# Antibody edits at the interface with ISG15

The target was a ubiquitin-like domain of human ISG15.

Target sequence: GWDLTVKMLAGNEFQVSLSSSMSVSELKAQITQKIGVHAFQQRLAVHPSGVALQDRVPLASQGLGPGSTVLLVVDKC

Starting antibody Fv, numbered sequentially along each chain: VH: QITLKESGPTLVKPTQTLTLTCTVSGFSLTSYAVNWIRQPPGKALEWLGVILLDGFTFYNAAFMSRLTITKDNSKNQVVLTMNNMDPVDTATYYCARTDVEIILLAFDYWGQGTLVTVSS VL: DIQMTQSPSSLSASVGDRVTITCKASQDIRKKLAWYQQKPGKAPKLLIYDASTRFTGVPDRFSGSGYGTDFTFTISSLQPEDIATYFCQQYRQMPLTFGQGTKLEIK

The predicted pose of the binder on its target:
Amino acid sequence: GWDLTVKMLAGNEFQVSLSSSMSVSELKAQITQKIGVHAFQQRLAVHPSGVALQDRVPLASQGLGPGSTVLLVVDKC
Amino acid sequence: QITLKESGPTLVKPTQTLTLTCTVSGFSLTSYAVNWIRQPPGKALEWLGVILLDGFTFYNAAFMSRLTITKDNSKNQVVLTMNNMDPVDTATYYCARTDVEIILLAFDYWGQGTLVTVSS
Amino acid sequence: DIQMTQSPSSLSASVGDRVTITCKASQDIRKKLAWYQQKPGKAPKLLIYDASTRFTGVPDRFSGSGYGTDFTFTISSLQPEDIATYFCQQYRQMPLTFGQGTKLEIK
């Protein structure tokens, strides 16, 4: 499994664990479980370029691995 | 009164490293993020990067290989370092503040800017 | 990258006129759009964020609207001090990108 750091713009961060597909979908589900934010509100980006994660591309193919940091921006209604 | 002021050399030769300092007043660098933006003559503004409250940085991928942003919270200074300058890098350079809680990555206060000319 | 296309590139209008400037994003940015005013030789000033929210101290004659890709900035009654270049900026995703600007003149 992978442990990832999810960092938000205000500097707060938390850990999520991936144990299944290592996909953007699994990552979003773990974020939902951790902080209660629906997947459709989640915008995820790689560090340090800020490039958005593509939903249909495996995390490993987007440069992520165990111990990686991702940026989360939450869309508020 | 919230102010940001850019300082540093105004003339740089090709291949040299540019170092600019943004000195801030009226707010804490532990509470607000600071961005660097530039405007080449006659062209649109280009975002270079941001340093967040805790020192974490994001860079425009087009400049990432030669760009570093650092800060010293106690000195109220944010420093831009840009390696391997070229004449196309001639621009007015600005630092600008973001309140990440309210306006996310829009820029509420800007410095006056400093023109940096890159030529032989 | 999200491209911001701003129109017109320049505009001449009389005091009291209603002025409209548009910005189009190359992809959906929801309402993550800001408008700035920049007078010659001066720092830019934030006027509007979240497409339609006026920043503190900005006069009521300045307004914005739009969602998604098409955005409009309006000055309801142009004043002499409104001579400036106006530009939009998206902050939906990095890299943050700007429109080319609209130079506004008084005839």

All structures and binding outcomes described here were computed predictions, and none was measured experimentally.

## The loops facing target R43, K7 and L9

Light-chain R92G, in CDR-L3, made a far poorer predicted binder than the starting design. The arginine had formed a salt bridge with target D75 and rested against target R43, despite their shared positive charge. With glycine, the antibody could not be placed reliably on the target. Losing the side chain and loosening the backbone may both have contributed, and R92 was retained.

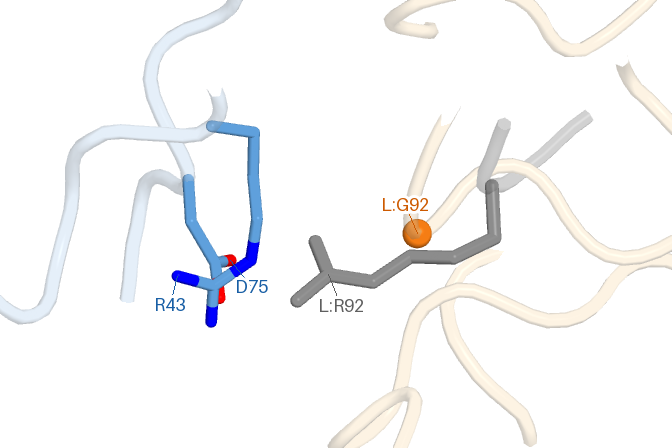
Light-chain R92G beside target R43 and D75, with the old side chain in gray, the new one in orange and target residues in blue. Dashes in these pictures mark polar contacts in a single prediction; the text counts only contacts that most of the models share.

Heavy-chain F56D and L104E together gave a better predicted binder. In CDR-H2, F56 had lain against target K7, H47 and T69. Aspartate stayed against K7 and H47, adding a salt bridge to the first and a hydrogen bond to the second. In CDR-H3, L104 had only grazed target L9, whereas glutamate formed a salt bridge with target R43, although it sat near the negative target D75.

Elsewhere, light-chain R30 gained a hydrogen bond to the backbone of target F40, while heavy-chain T57 and Y59 lost backbone hydrogen bonds to target H47 and P48. Pairing acids with the target's basic residues plausibly helped, but neither edit could be credited alone. Both were carried into the working design.

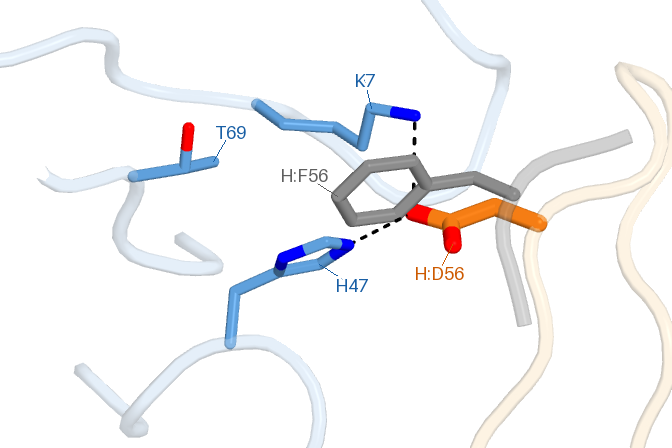
Heavy-chain F56D with target K7, H47 and T69.

With heavy-chain L105Y, the antibody was a far poorer predicted binder than the working design. Leucine had sat against target L9, and tyrosine reached both L9 and V73. However, heavy-chain L52 lost its contact with target L9, and heavy-chain V100 lost target A10. The larger ring may have pushed its neighbors off this nonpolar patch, and the edit was dropped.

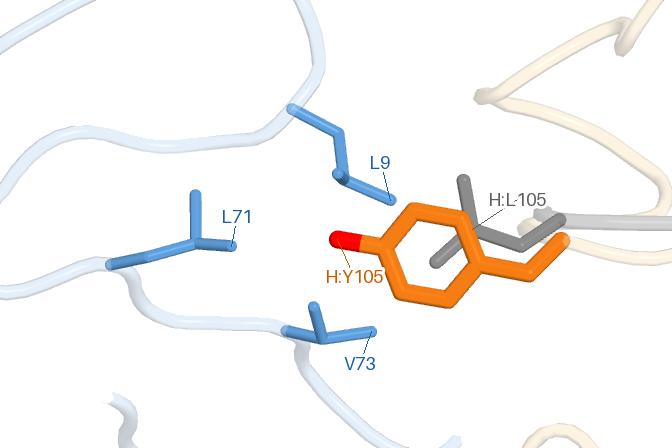
Heavy-chain L105Y with target L9, L71 and V73.

## Around the target loop from H47 to A52

Light-chain M94F produced a better predicted binder and joined the working design. Methionine and phenylalanine both rested on target G50, so no new partner explained the gain. Glycine leaves its backbone exposed, and a flat, rigid ring may have covered that surface better than a flexible chain did.

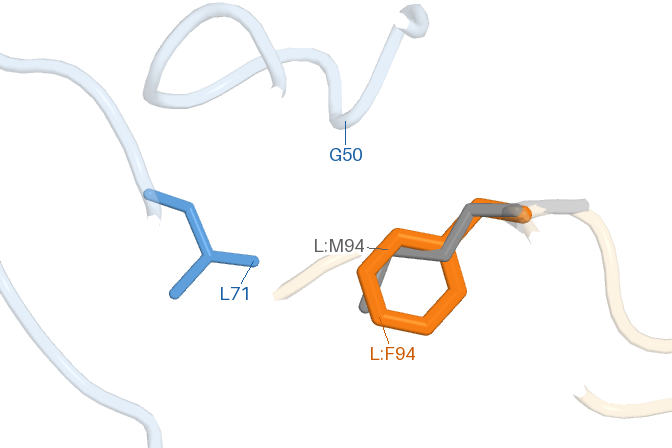
Light-chain M94F with target G50 and L71.

The light-chain Q93V mutant was a poorer predicted binder and was set aside. Glutamine had brushed target R43 and A52, while valine brushed only A52. Light-chain R92 gained a salt bridge with target D75, but heavy-chain D54 came near the like-charged target E13. These mixed changes offered no clear explanation.

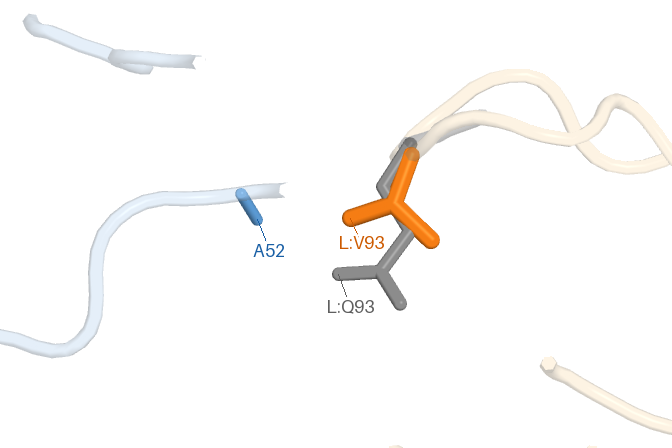
Light-chain Q93V beside target A52.

Heavy-chain D56Q yielded a poorer predicted binder. Glutamine still touched target K7 and hydrogen-bonded to target H47, but it lost the salt bridge to K7 and the close fit against H47. New contacts from heavy-chain Y59 and M64 to this target loop did not compensate. This suggested that the negative charge mattered beyond polarity alone, and D56 stayed.

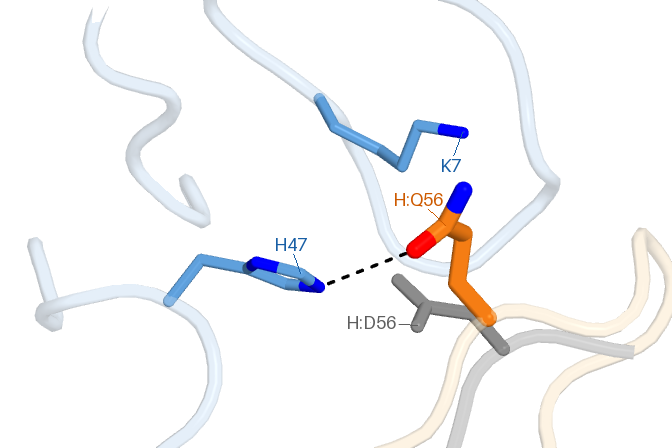
Heavy-chain D56Q with target K7 and H47.

A poorer predicted binder also resulted from light-chain F94L. Where phenylalanine had lain against target G50, leucine hardly reached it, and light-chain R92 lost a backbone hydrogen bond to target R43. Phenylalanine was kept. Its advantage over both methionine and leucine pointed to the ring's shape rather than to hydrophobicity alone.

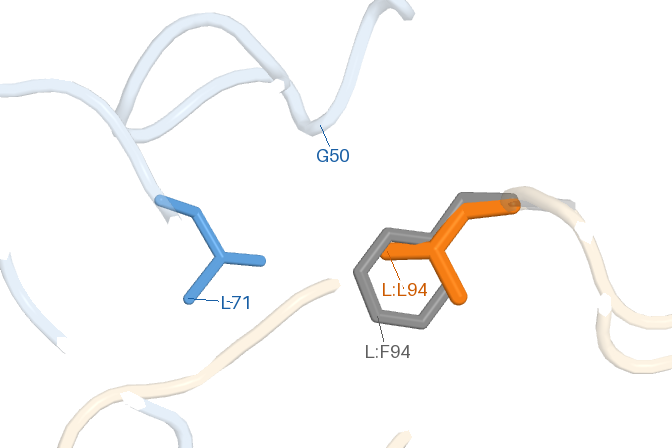
Light-chain F94L with target G50 and L71.

## CDR-H3 and the target's C-terminal stretch

Combining heavy-chain E104D and L105F made a poorer predicted binder, so the working design was unchanged. Aspartate kept the salt bridge with target R43 but gave up glutamate's contact with target V73. Phenylalanine, like leucine, touched target L9, yet heavy-chain L52 came away from L9 and heavy-chain V100 from target A10. Those losses echoed L105Y, although this mutant could not separate its two edits.

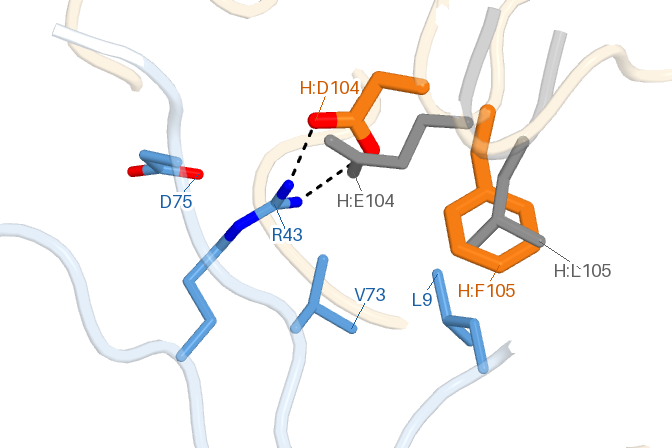
Heavy-chain E104D and L105F with target L9, R43, V73 and D75.

Heavy-chain E104M left the antibody a poorer predicted binder and was not kept. Methionine lay against target V73 and V74 and removed the like-charge pairing with target D75, but it could not form the salt bridge with target R43. That bridge appeared to be worth more than the added nonpolar contact.

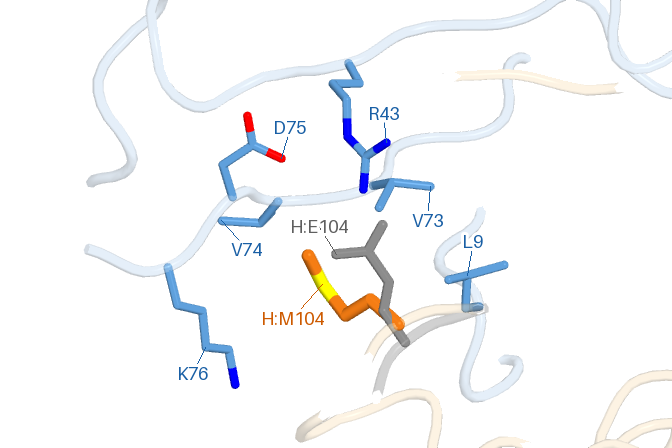
Heavy-chain E104M with target residues including R43, V73, V74 and D75.

The heavy-chain E101S mutant was about as good a predicted binder as the working design. Glutamate and serine each made a backbone hydrogen bond with target K76, and heavy-chain I102 added another in the mutant. An interaction through the backbone probably depended little on the side chain. With no clear gain, E101 remained.

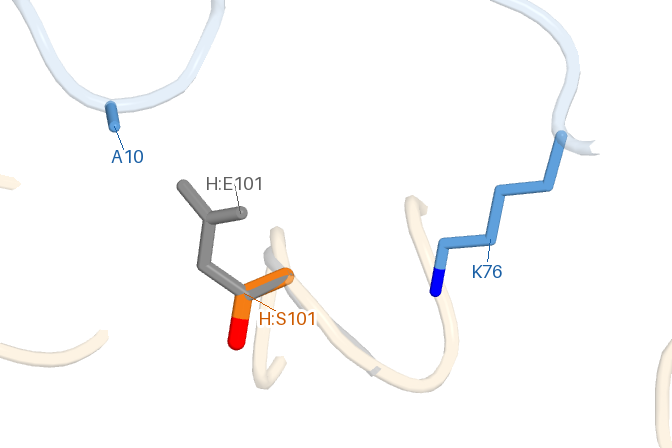
Heavy-chain E101S with target A10 and K76.

## Across CDR-H2 and CDR-H3

Heavy-chain T57E with E104S gave a far poorer predicted binder, and neither edit was adopted. Position 57 only skimmed target P48 as either residue. Serine at 104 lost the salt bridge with target R43 and made just glancing contact with target L9 and V73. Light-chain Y91 also lost its backbone hydrogen bond to R43. The disruption around R43 seemed the likelier cause, though a cost from T57E could not be excluded.

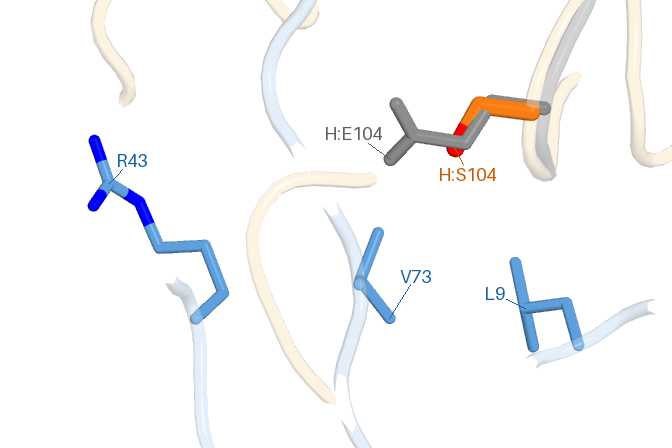
Heavy-chain E104S with target L9, R43 and V73.

The mutant carrying heavy-chain D56K and F58S was a far poorer predicted binder and was discarded. It had no dependable position on the target, so only the old contacts offered clues. D56 had paired with target K7, which lysine would be expected to repel. F58 had covered target H47, P48, G50 and L71, a surface too broad for serine. Either edit, or both, could have been responsible.

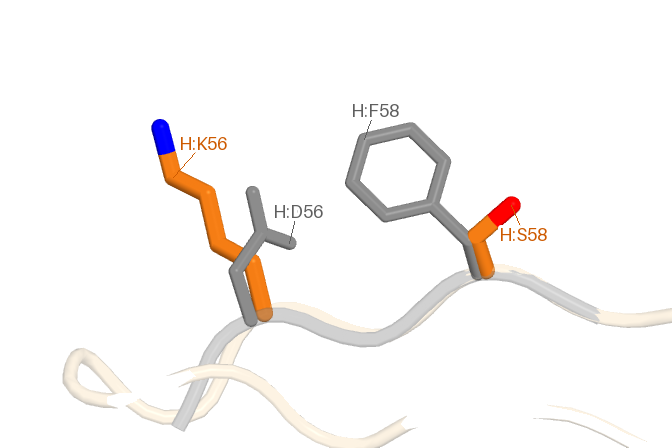
Heavy-chain D56K and F58S, with the old binder laid onto the new pose and no target residue near enough to draw.

On its own, heavy-chain L105F made a far poorer predicted binder. The ring preserved leucine's contact with target L9, but heavy-chain L52, V100 and E104 lost their contacts with target L9, A10 and V73, respectively. Because phenylalanine behaved much like tyrosine, aromatic bulk was a likelier problem than tyrosine's hydroxyl. L105 stayed.

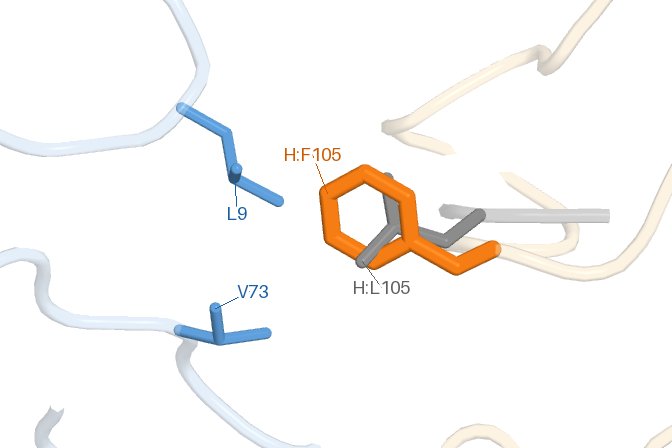
Heavy-chain L105F with target L9 and V73.

Heavy-chain E104D alone gave a better predicted binder and entered the working design. The shorter acid kept the salt bridge with target R43, remained near target D75 and no longer rested on target V73. Meanwhile, light-chain K32 settled against D75, and light-chain R92 gained a salt bridge with it. A shorter reach may have let this cluster of charges fit together more comfortably. The result also implicated L105F in the earlier decline of the E104D and L105F pair.

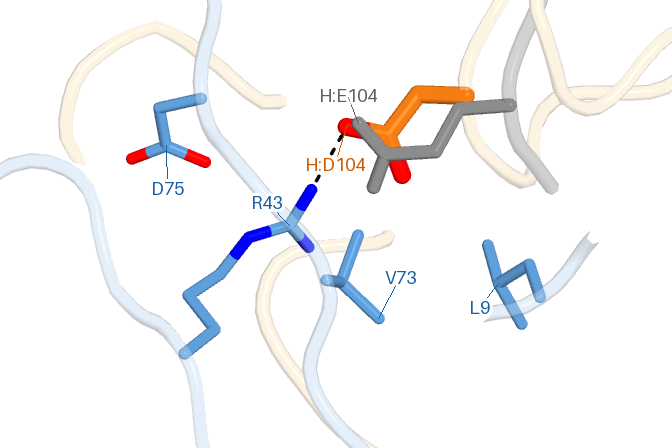
Heavy-chain E104D with target L9, R43, V73 and D75.

Heavy-chain V100M together with L105F produced a far poorer predicted binder, and both were dropped. Methionine touched target L9 as valine had, while phenylalanine traded leucine's firm contact with L9 for faint ones with L9 and target V73. Heavy-chain L52 again lost L9, and heavy-chain D56 lost its close fit against target K7 and its hydrogen bond to target H47. The added bulk in CDR-H3 seemed to have unsettled CDR-H2.

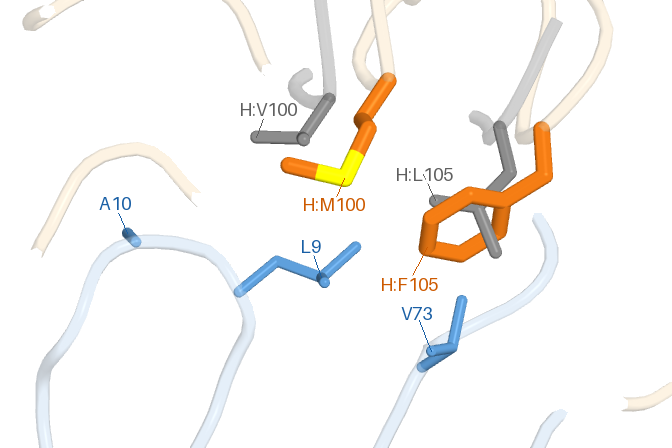
Heavy-chain V100M and L105F with target L9, A10 and V73.

## The whole interface

The best design carried heavy-chain F56D and L104D with light-chain M94F. It was a far better predicted binder than the start, and its interface was modelled with confidence.

Final sequence: VH: QITLKESGPTLVKPTQTLTLTCTVSGFSLTSYAVNWIRQPPGKALEWLGVILLDGDTFYNAAFMSRLTITKDNSKNQVVLTMNNMDPVDTATYYCARTDVEIIDLAFDYWGQGTLVTVSS VL: DIQMTQSPSSLSASVGDRVTITCKASQDIRKKLAWYQQKPGKAPKLLIYDASTRFTGVPDRFSGSGYGTDFTFTISSLQPEDIATYFCQQYRQFPLTFGQGTKLEIK

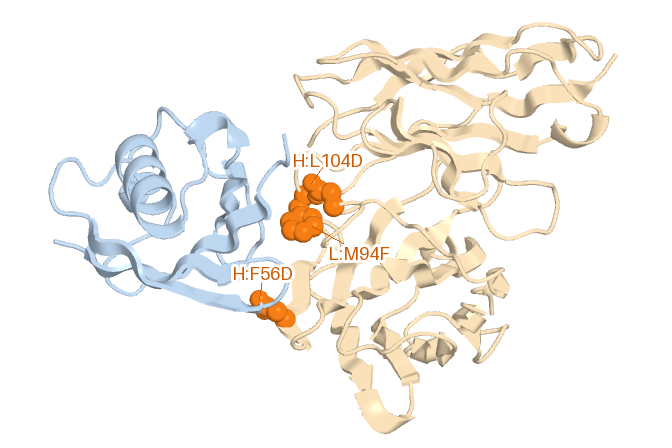
The final complex, with the target in pale blue, the antibody in pale orange and the side chains that differ from the start as orange spheres.

The predictions favored acids opposite the target's basic residues. Heavy-chain D54 and D56 both paired with target K7, and heavy-chain position 104 needed an acid facing target R43, preferably aspartate. In return, light-chain R30, K32 and R92 supplied positive charge around target D75.

The nonpolar positions appeared to depend on shape. Aromatic rings suited the target loop around G50, with phenylalanine preferred at light-chain 94 and a broad contact from heavy-chain F58, although F58 was never edited alone. Target L9 was best served by the aliphatic heavy-chain L52, V100 and L105, while nearby heavy-chain 101 tolerated serine.

The predictions argued against aromatic rings at heavy-chain 105 and against removing the negative charge at heavy-chain 56 or 104. On the light chain, they disfavored glycine at 92, valine at 93 and giving up the ring at 94.